Client: The target is a SpoVT-AbrB domain-containing protein from Thermoprotei, with this sequence: MKAIVKVDGKGRITIPLYIRESIGLEPDSYVEVEVIEGGKELRLRPIAKSDEVLADLTVELHSINDLHKLIDEVVREGADIKLLKCRSLNEERYSCTITIGVIDVELVEILRSTLSKARLPISSINIISRRLRL

The starting minibinder is: MKKLIQEYEGEGFRVRTYRLPNGKIIALIFVRRPSGRPDIYLKVYPRLDRPMTAAEILRLVRPYLQ

Predicted structure:
């Protein structure tokens, strides 16, 4: 299944409806965009459904053991890990951003509390996607 | 608790692959930078039937290597 689409002046493309339906890409959902094949191609994968809330949690870690604890706590609370990126701040500190998917936004606050009790304090929270239902 | 199922050491990088309690697989990718401090990335797989080959691991890490 293939399509030819135009990249506009802002670098945007329109994925045709029949392709979006074929891969389950819904309005207001999110995709991972990955550079592949020696930097010449992009792979797009749906990473969140339209009724899933995405959140970025930024956490300062002091060791790789803290990273393992972070991953374990997020999974234990029922959040779905989508992405993680850690950057070293100095020899003993990392700044990590973990992207999680949750079906209930209140789980983000529960995670913040749980991680704080585990001595993994969240320095910032950014809700990336939200389904508004009235 | 997640379980380590594969570890691979390459030039300038390391990959550790884990099975999560929810059945998904994650690969932690440690990349040495010119500063000597590693950056860490995570790739999620819905499942992995066997350990990745060296070629598959190199393909996985290539976008992160300079």
């Amino acid at each position: 299944m293939k399509a030819i689409v135009k990249v506009d002046g802002k670098g945007r493309i329109t994925i045709p409806l029949y392709i979006r339906e074929s891969i389950g890409l819904e309005p207001d959902s999110y995709v991972e965009v990955e550079v592949i094949e020696g930097g010449k191609e992009l792979r797009l994968r749906p990473i969140a459904k339209s009724d899933e809330v995405l959140a970025d949690l930024t956490v300062e870690l002091h060791s790789i053991n803290d990273l393992h604890k972070l991953i374990d706590e997020v999974v234990r609370e029922g959040a779905d890990i989508k992405l993680l990126k850690c950057r070293s701040l100095n020899e003993e500190r990392y700044s990590c951003t973990i992207t999680i998917g949750v079906i209930d936004v209140e789980l983000v606050e529960i995670l913040r509390s749980t991680l704080s009790k585990a001595r993994l304090p969240i320095s910032s929270i950014n809700i990336i996607s939200r389904r508004l239902r009235l | 608790m997640k379980k380590l199922i594969q570890e691979y050491e390459g030039e300038g990088f390391r990959v550790r692959t884990y099975r999560l309690p929810n059945g998904k697989i994650i690969a932690l990718i440690f990349v040495r930078r010119p500063s000597g401090r590693p950056d860490i990335y995570l790739k999620v797989y819905p499942r992995l039937d066997r350990p990745m080959t060296a070629a598959e691991i190199l393909r996985l890490v290539r976008p992160y290597l300079q």

Consultant: Every structure and binding outcome here is computed, not measured.

Client: How does changing binder Phe13 to Tyr and Met52 to Leu affect affinity?

Consultant: Phe13, in the second strand, and Met52, in a loop, have no lasting contact with the target. There is no discernible effect on predicted affinity. The replacements also stay off the interface, which probably explains it, and neither is kept.

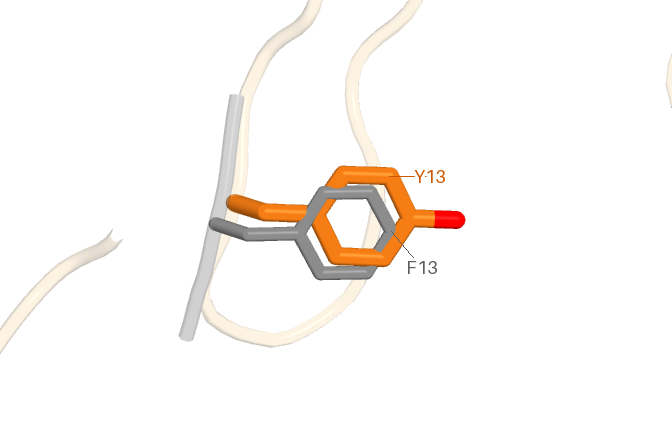
Phe13 to Tyr, old side chain gray and new orange; target residues, blue in other close-ups, are too distant to draw. Throughout, dashed lines are the polar contacts of just the one model drawn; the text counts only contacts that most of the models share.

Client: Is changing Asn22 to Ser and Lys43 to Arg harmful or helpful?

Consultant: Loop residue Asn22 grazes target Asp80, while Lys43, in the fourth strand, forms salt bridges with target Glu32 and Glu34. The predictions suggest neither harm nor help. Ser22 makes no contact, and binder Arg43 loses the bridges and lies near target Arg43 and Arg45. New contacts from binder Arg37 may compensate.

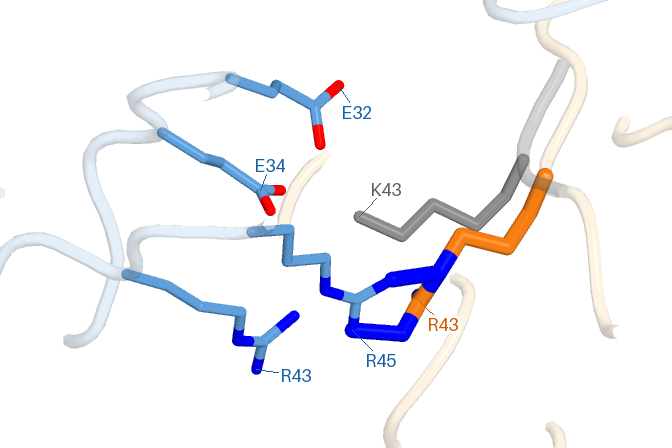
Binder Lys43 to Arg, with target Glu32, Glu34, Arg43 and Arg45.

Client: Does changing Asp39 to Trp and Arg62 to Leu sacrifice binding strength?

Consultant: Asp39, in the fourth strand, brushes target Cys86, Arg87 and Ser88, and Arg62, in the helix, just reaches target Gly38. Yes, much predicted strength is sacrificed. The binder can no longer be placed reliably on the target. Bulky tryptophan may disrupt the pairing of strands, but the changes are not separated.

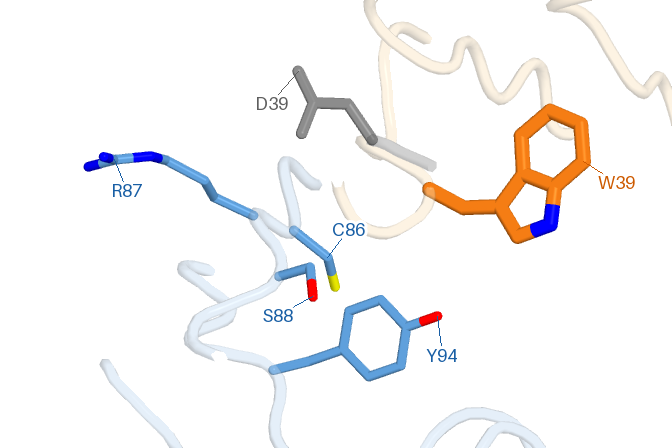
Asp39 to Trp, laid onto the earlier pose, with target Cys86, Arg87, Ser88 and Tyr94.

Client: Were the binder to carry Tyr41 to Ser and Arg62 to Val, how would it fare?

Consultant: Tyr41, in the fourth strand, rests against target Lys85, and Arg62 skims target Gly38. It is predicted to be on par with the start, which remains the best design so far. Ser41 only grazes target Leu84 and Lys85, and Val62 makes no contact, so both original side chains seem dispensable.

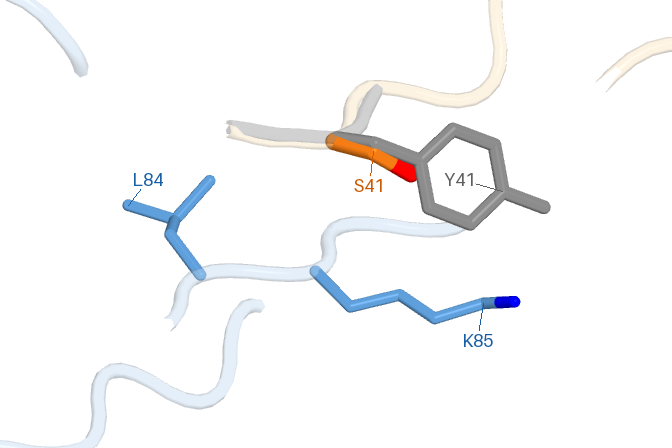
Tyr41 to Ser, beside target Leu84 and Lys85.

Client: Does Arg16 to Glu give better affinity than the start has?

Consultant: Arg16, in the second strand, has no regular partner on the target. Yes, predicted affinity is better, and this becomes the best design so far. Glu16 lightly meets target His68, while binder Arg62 and Pro63 settle against target Gly38 and Val35. An acid may suit the histidine's surroundings better than arginine does, though so faint a contact is a thin explanation.

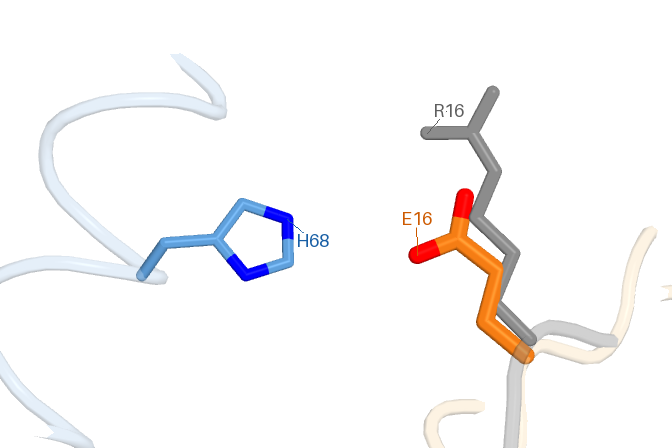
Arg16 to Glu, near target His68.

Client: With Glu16 in place, evaluate the effect of Thr17 to Ile and Leu58 to His.

Consultant: Thr17, in the second strand, and Leu58, in the helix, both lie off the interface. Predicted affinity increases, and both changes carry forward. Neither new residue engages the target, and binder Arg37 merely shifts its contacts, now hydrogen bonding to the backbone of target Leu89. The contacts do not explain the gain.

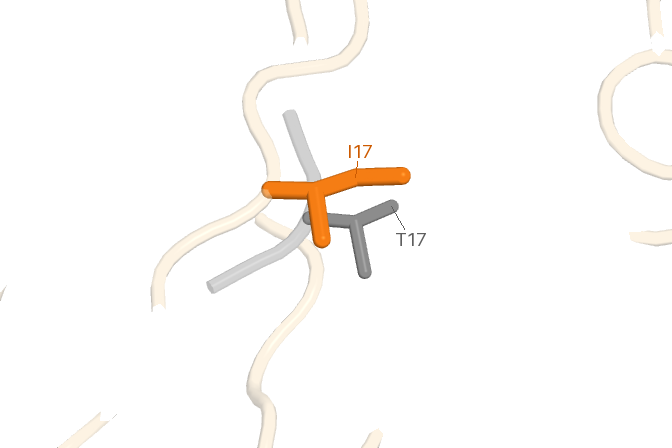
Thr17 to Ile, with no target residue close enough to draw.

Client: Does Lys2 to His hurt or help?

Consultant: Lys2, in the opening loop, hydrogen bonds to target His68, lies against it and target Ile71, and forms a salt bridge with target Asp72. Neither, according to the predictions, so lysine stays. His2 keeps the packing and hydrogen bonds to target His68 and Asp72, plausibly making up for the lost bridge.

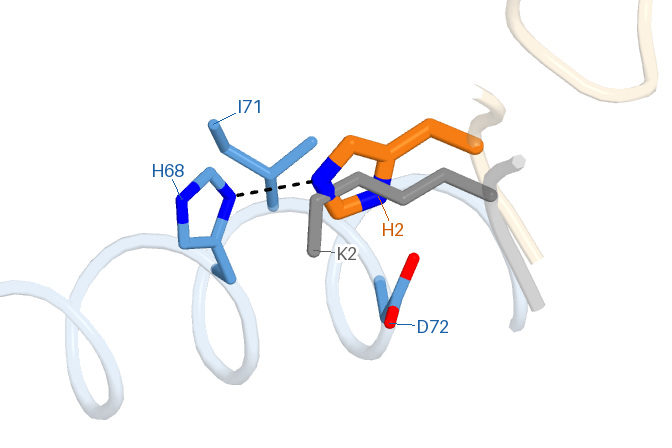
Lys2 to His, with target His68, Ile71 and Asp72.

Client: Do Lys2 to Arg and Leu42 to Ile cost binding strength?

Consultant: Lys2 holds target His68, Ile71 and Asp72. Leu42, in the fourth strand, nestles against target Ile81 and Leu84, pairing backbones with the latter. Yes, the predicted cost is large. Arg2 keeps the salt bridge but loses target Ile71 and the bond to the backbone of target His68. Ile42 trades target Ile81 for Leu83. Charge and hydrophobicity are conserved, so shape probably matters at one or both positions.

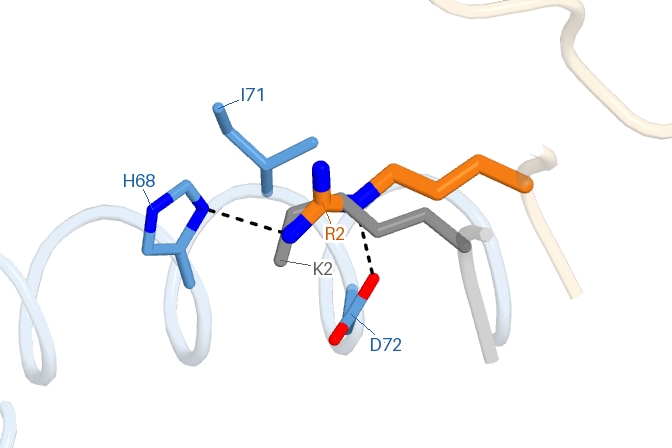
Lys2 to Arg, with target His68, Ile71 and Asp72.

Client: How would a binder carrying Ile40 to Leu compare with the best design so far?

Consultant: Ile40, in the fourth strand, fits among target Leu67, Cys86 and Tyr94, pairing backbones with the cysteine. It is predicted to fare far worse. Leu40 keeps the pairing but reaches target Ile64 instead of Leu67. Isoleucine branches closer to the backbone, which likely fills this hydrophobic pocket better.

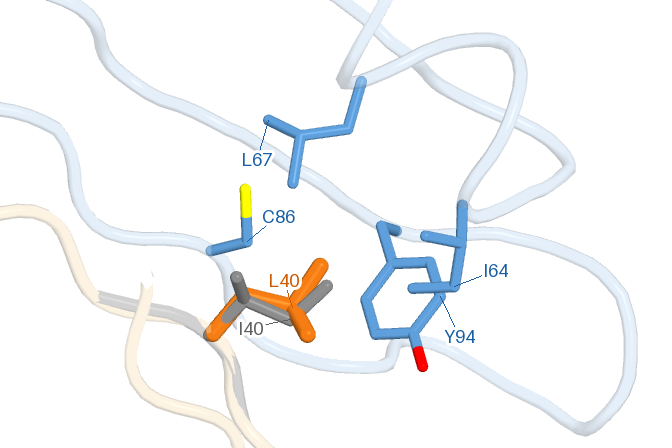
Ile40 to Leu, among target Ile64, Leu67, Cys86 and Tyr94.

Client: Do Met1 to His and Val44 to Tyr give better affinity?

Consultant: Met1, at the chain's tip, brushes target Asp72, and Val44, in the fourth strand, skims target Ile81 and Lys82. No, predicted affinity is much poorer. His1 grazes target Asp72 and Arg76, and the backbone of Tyr44 hydrogen bonds to target Arg45. The large ring may fit badly, but the contacts give no clear cause.

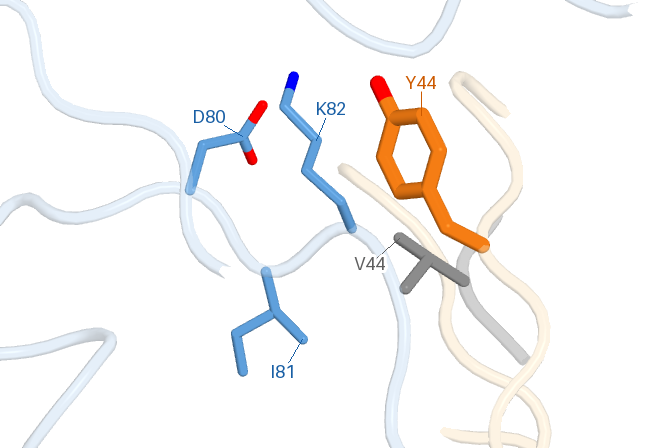
Val44 to Tyr, near target Asp80, Ile81 and Lys82.

Client: What is the effect on affinity of Glu16 to Gln with Leu28 to Trp?

Consultant: Glu16 just reaches target His68, while Leu28, in the third strand, presses against target Leu67 and Ile71. Predicted affinity decreases sharply. Gln16 makes no contact, Trp28 meets target Leu67 and His68, and target Ile71 loses touch with binder positions 2, 26 and 28. Tryptophan may be too large against this helix, though losing the acid could also contribute.

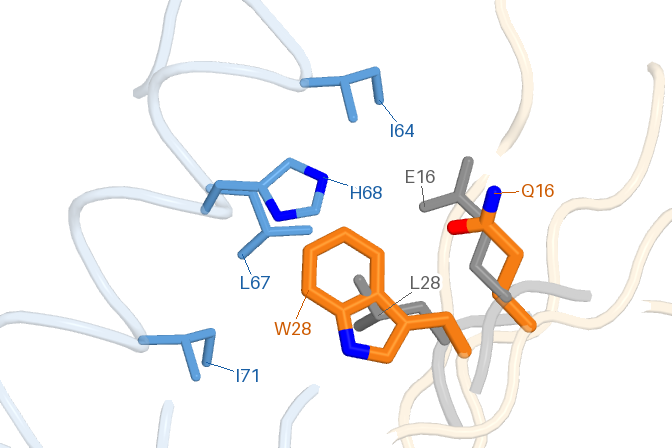
Leu28 to Trp and Glu16 to Gln, with target Ile64, Leu67, His68 and Ile71.

Client: Is Arg37 to Ser with Asp39 to Leu harmful or helpful?

Consultant: In the fourth strand, Arg37 lies along target Ser88 and Asn90 and bonds to the backbone of target Leu89. Asp39 brushes target Cys86 through Ser88. Neither, the predictions suggest, and the pair is not kept. Ser37 and the backbone of binder Pro38 hydrogen bond to target Ser88, and Leu39 leans on target Arg87, perhaps replacing what is lost.

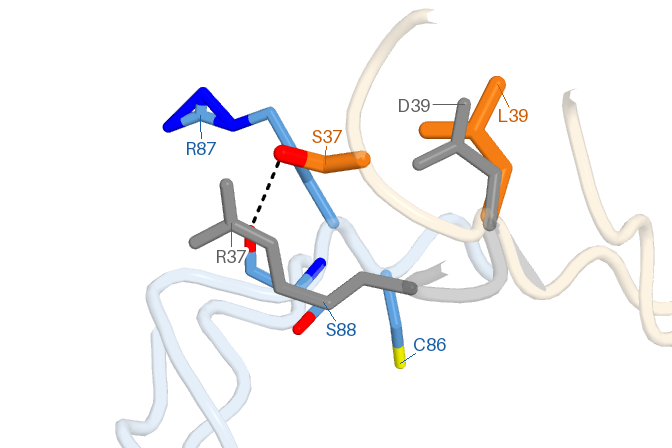
Arg37 to Ser and Asp39 to Leu, the old binder laid onto the new pose, with target Cys86, Arg87 and Ser88.

Client: Is strength sacrificed by Lys24 to Tyr and Ile26 to Leu?

Consultant: Both sit in the third strand, where Lys24 forms a salt bridge with target Asp80 and Ile26 touches target Ile71. Yes, predicted strength falls. Tyr24 finds no partner, and Leu26 only skims target Ile71 and Ile81. The missing charge pair, the looser packing or both could be responsible.

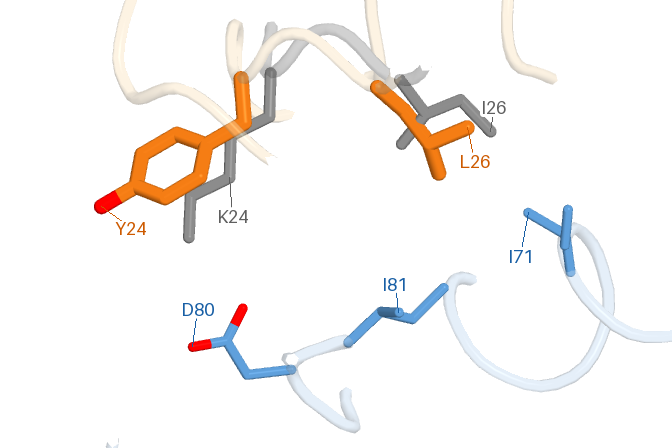
Ile26 to Leu and Lys24 to Tyr, with target Ile71, Asp80 and Ile81.

Client: Were the binder to carry Pro21 to Lys and Pro38 to Ile, how would it fare?

Consultant: Loop residue Pro21 rests on target Val75, and Pro38, in the fourth strand, on target Tyr94. It is predicted to fare better, and becomes the best design so far. Ile38 keeps the tyrosine contact and adds backbone hydrogen bonding with target Ser88. Lys21 only grazes target Val75, which binder Asn22 now meets. Proline has no amide hydrogen to donate, so replacing Pro38 plausibly extends the strand pairing, although neither change is tested alone.

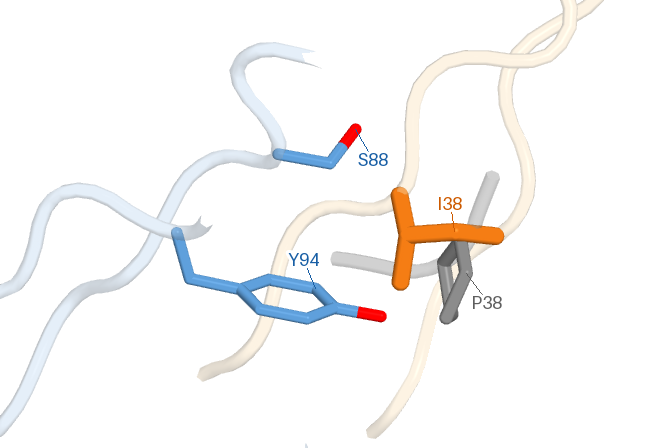
Pro38 to Ile, with target Ser88 and Tyr94.

Client: Does Arg59 to Glu improve on that design's affinity?

Consultant: Arg59, in the helix, has a glancing contact with target Glu37. No, predicted affinity is about equal. Glu59 makes no lasting contact, and tolerance of a reversed charge suggests this position contributes little.

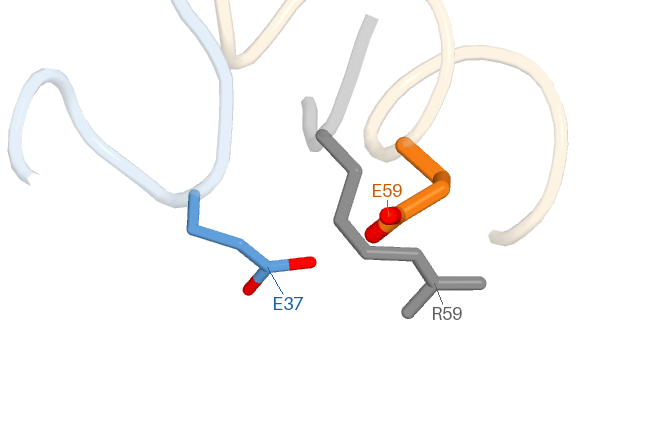
Arg59 to Glu, near target Glu37.

Client: Evaluate the effect of Met1 to Ser on affinity.

Consultant: Met1 only brushes target Asp72. No discernible effect is predicted. Ser1 does likewise, and binder Lys2 loses its backbone bond to that aspartate. Methionine seems unnecessary, which hints that Tyr44 causes the loss seen alongside His1.

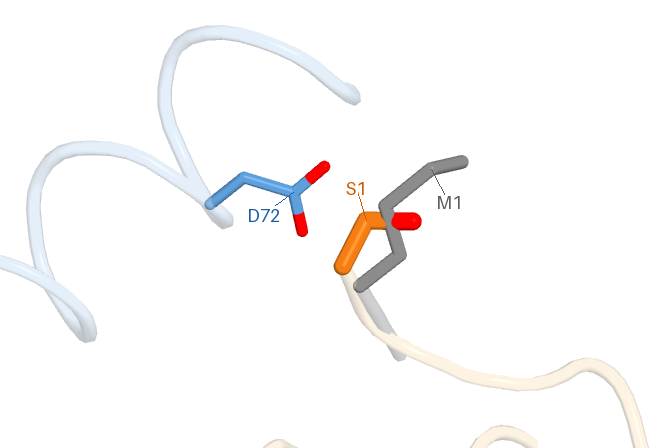
Met1 to Ser, beside target Asp72.

Client: Would Tyr41 to Phe with Arg59 to Glu harm or help?

Consultant: Tyr41 lies against target Lys85, and Arg59 skims target Glu37. Neither, as modelled. Phe41 keeps the lysine contact and Glu59 has none, so the tyrosine hydroxyl appears unneeded, consistent with serine being tolerated there.

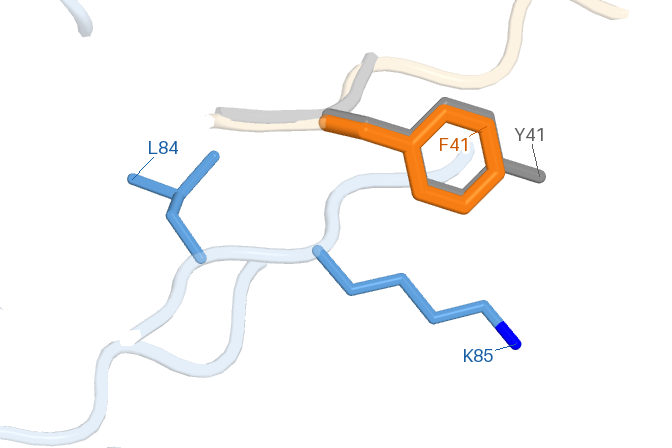
Tyr41 to Phe, beside target Leu84 and Lys85.

Client: Does Ile40 to Asn give up binding strength?

Consultant: Ile40 occupies the pocket of target Leu67, Cys86 and Tyr94. Yes, predicted strength drops steeply. Asn40 retains the backbone pairing and meets target Leu67 and Cys86, but loses the tyrosine, and binder Lys2 sheds some hydrogen bonds. A polar amide is probably costly to bury among these hydrophobic side chains.

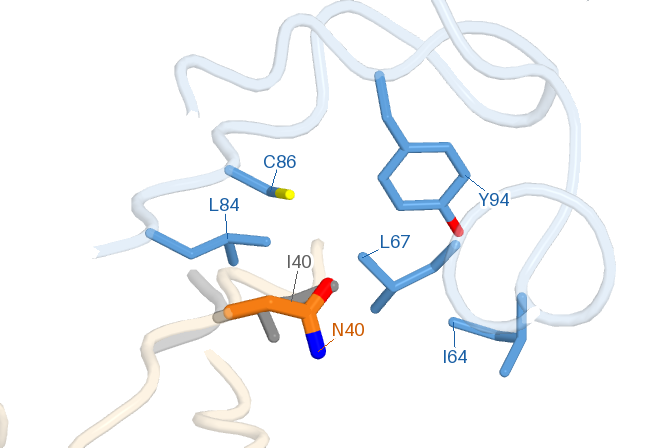
Ile40 to Asn, among target Ile64, Leu67, Leu84, Cys86 and Tyr94.

Client: Does Asp39 to Glu give better affinity than the best design so far has?

Consultant: In that design, Asp39 forms a salt bridge with target Arg87. No, predicted affinity is about the same. The longer Glu39 only grazes target Cys86 and Arg87, so the bridge seems to add little.

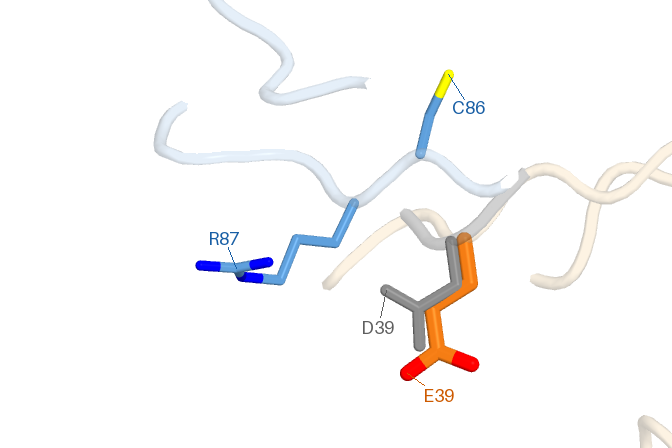
Asp39 to Glu, with target Cys86 and Arg87.

Client: Which design ranks highest overall?

Consultant: The one combining Arg16 to Glu, Thr17 to Ile, Pro21 to Lys, Pro38 to Ile and Leu58 to His. It is predicted to bind far better than the start, with a confidently modelled interface. Its sequence is: MKKLIQEYEGEGFRVEIYRLKNGKIIALIFVRRPSGRIDIYLKVYPRLDRPMTAAEIHRLVRPYLQ

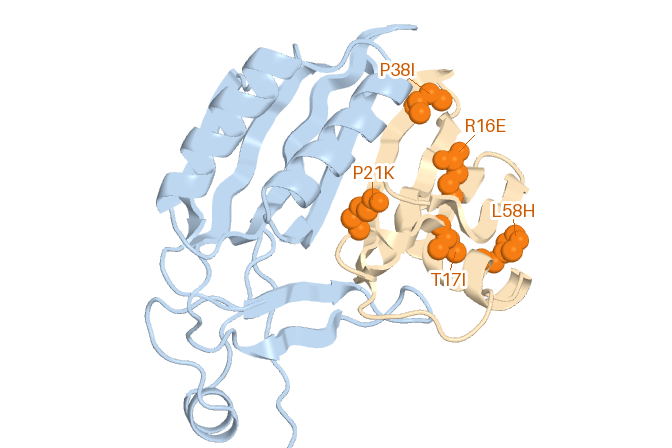
The final complex, target pale blue and binder pale orange, with side chains that differ from the start as orange spheres.

Client: What does this target want from a binder?

Consultant: The predictions favor a binder strand whose positions 38, 40 and 42 pair backbones with target Ser88, Cys86 and Leu84. Ile40 is the clearest requirement, since both leucine and asparagine do far worse. Ile38 in place of proline, and Leu42 rather than isoleucine, are also favored, though that evidence comes from paired changes.

Against the target helix, they favor medium-sized hydrophobic side chains, Ile26 and Leu28, on target Ile71, with lysine or histidine at binder position 2 bonding to target His68 and Asp72. Binder Tyr18, Leu20 and Phe30 also cover this helix but are never varied. Charge seems useful at binder Glu16, near target His68, and possibly at binder Lys24, opposite target Asp80.

Binder positions 1, 37, 39, 41 and 59 tolerate some variety. The predictions argue against adding large rings along the interface: designs containing Trp28, Trp39 or Tyr44 all fare far worse, although each carries a second change.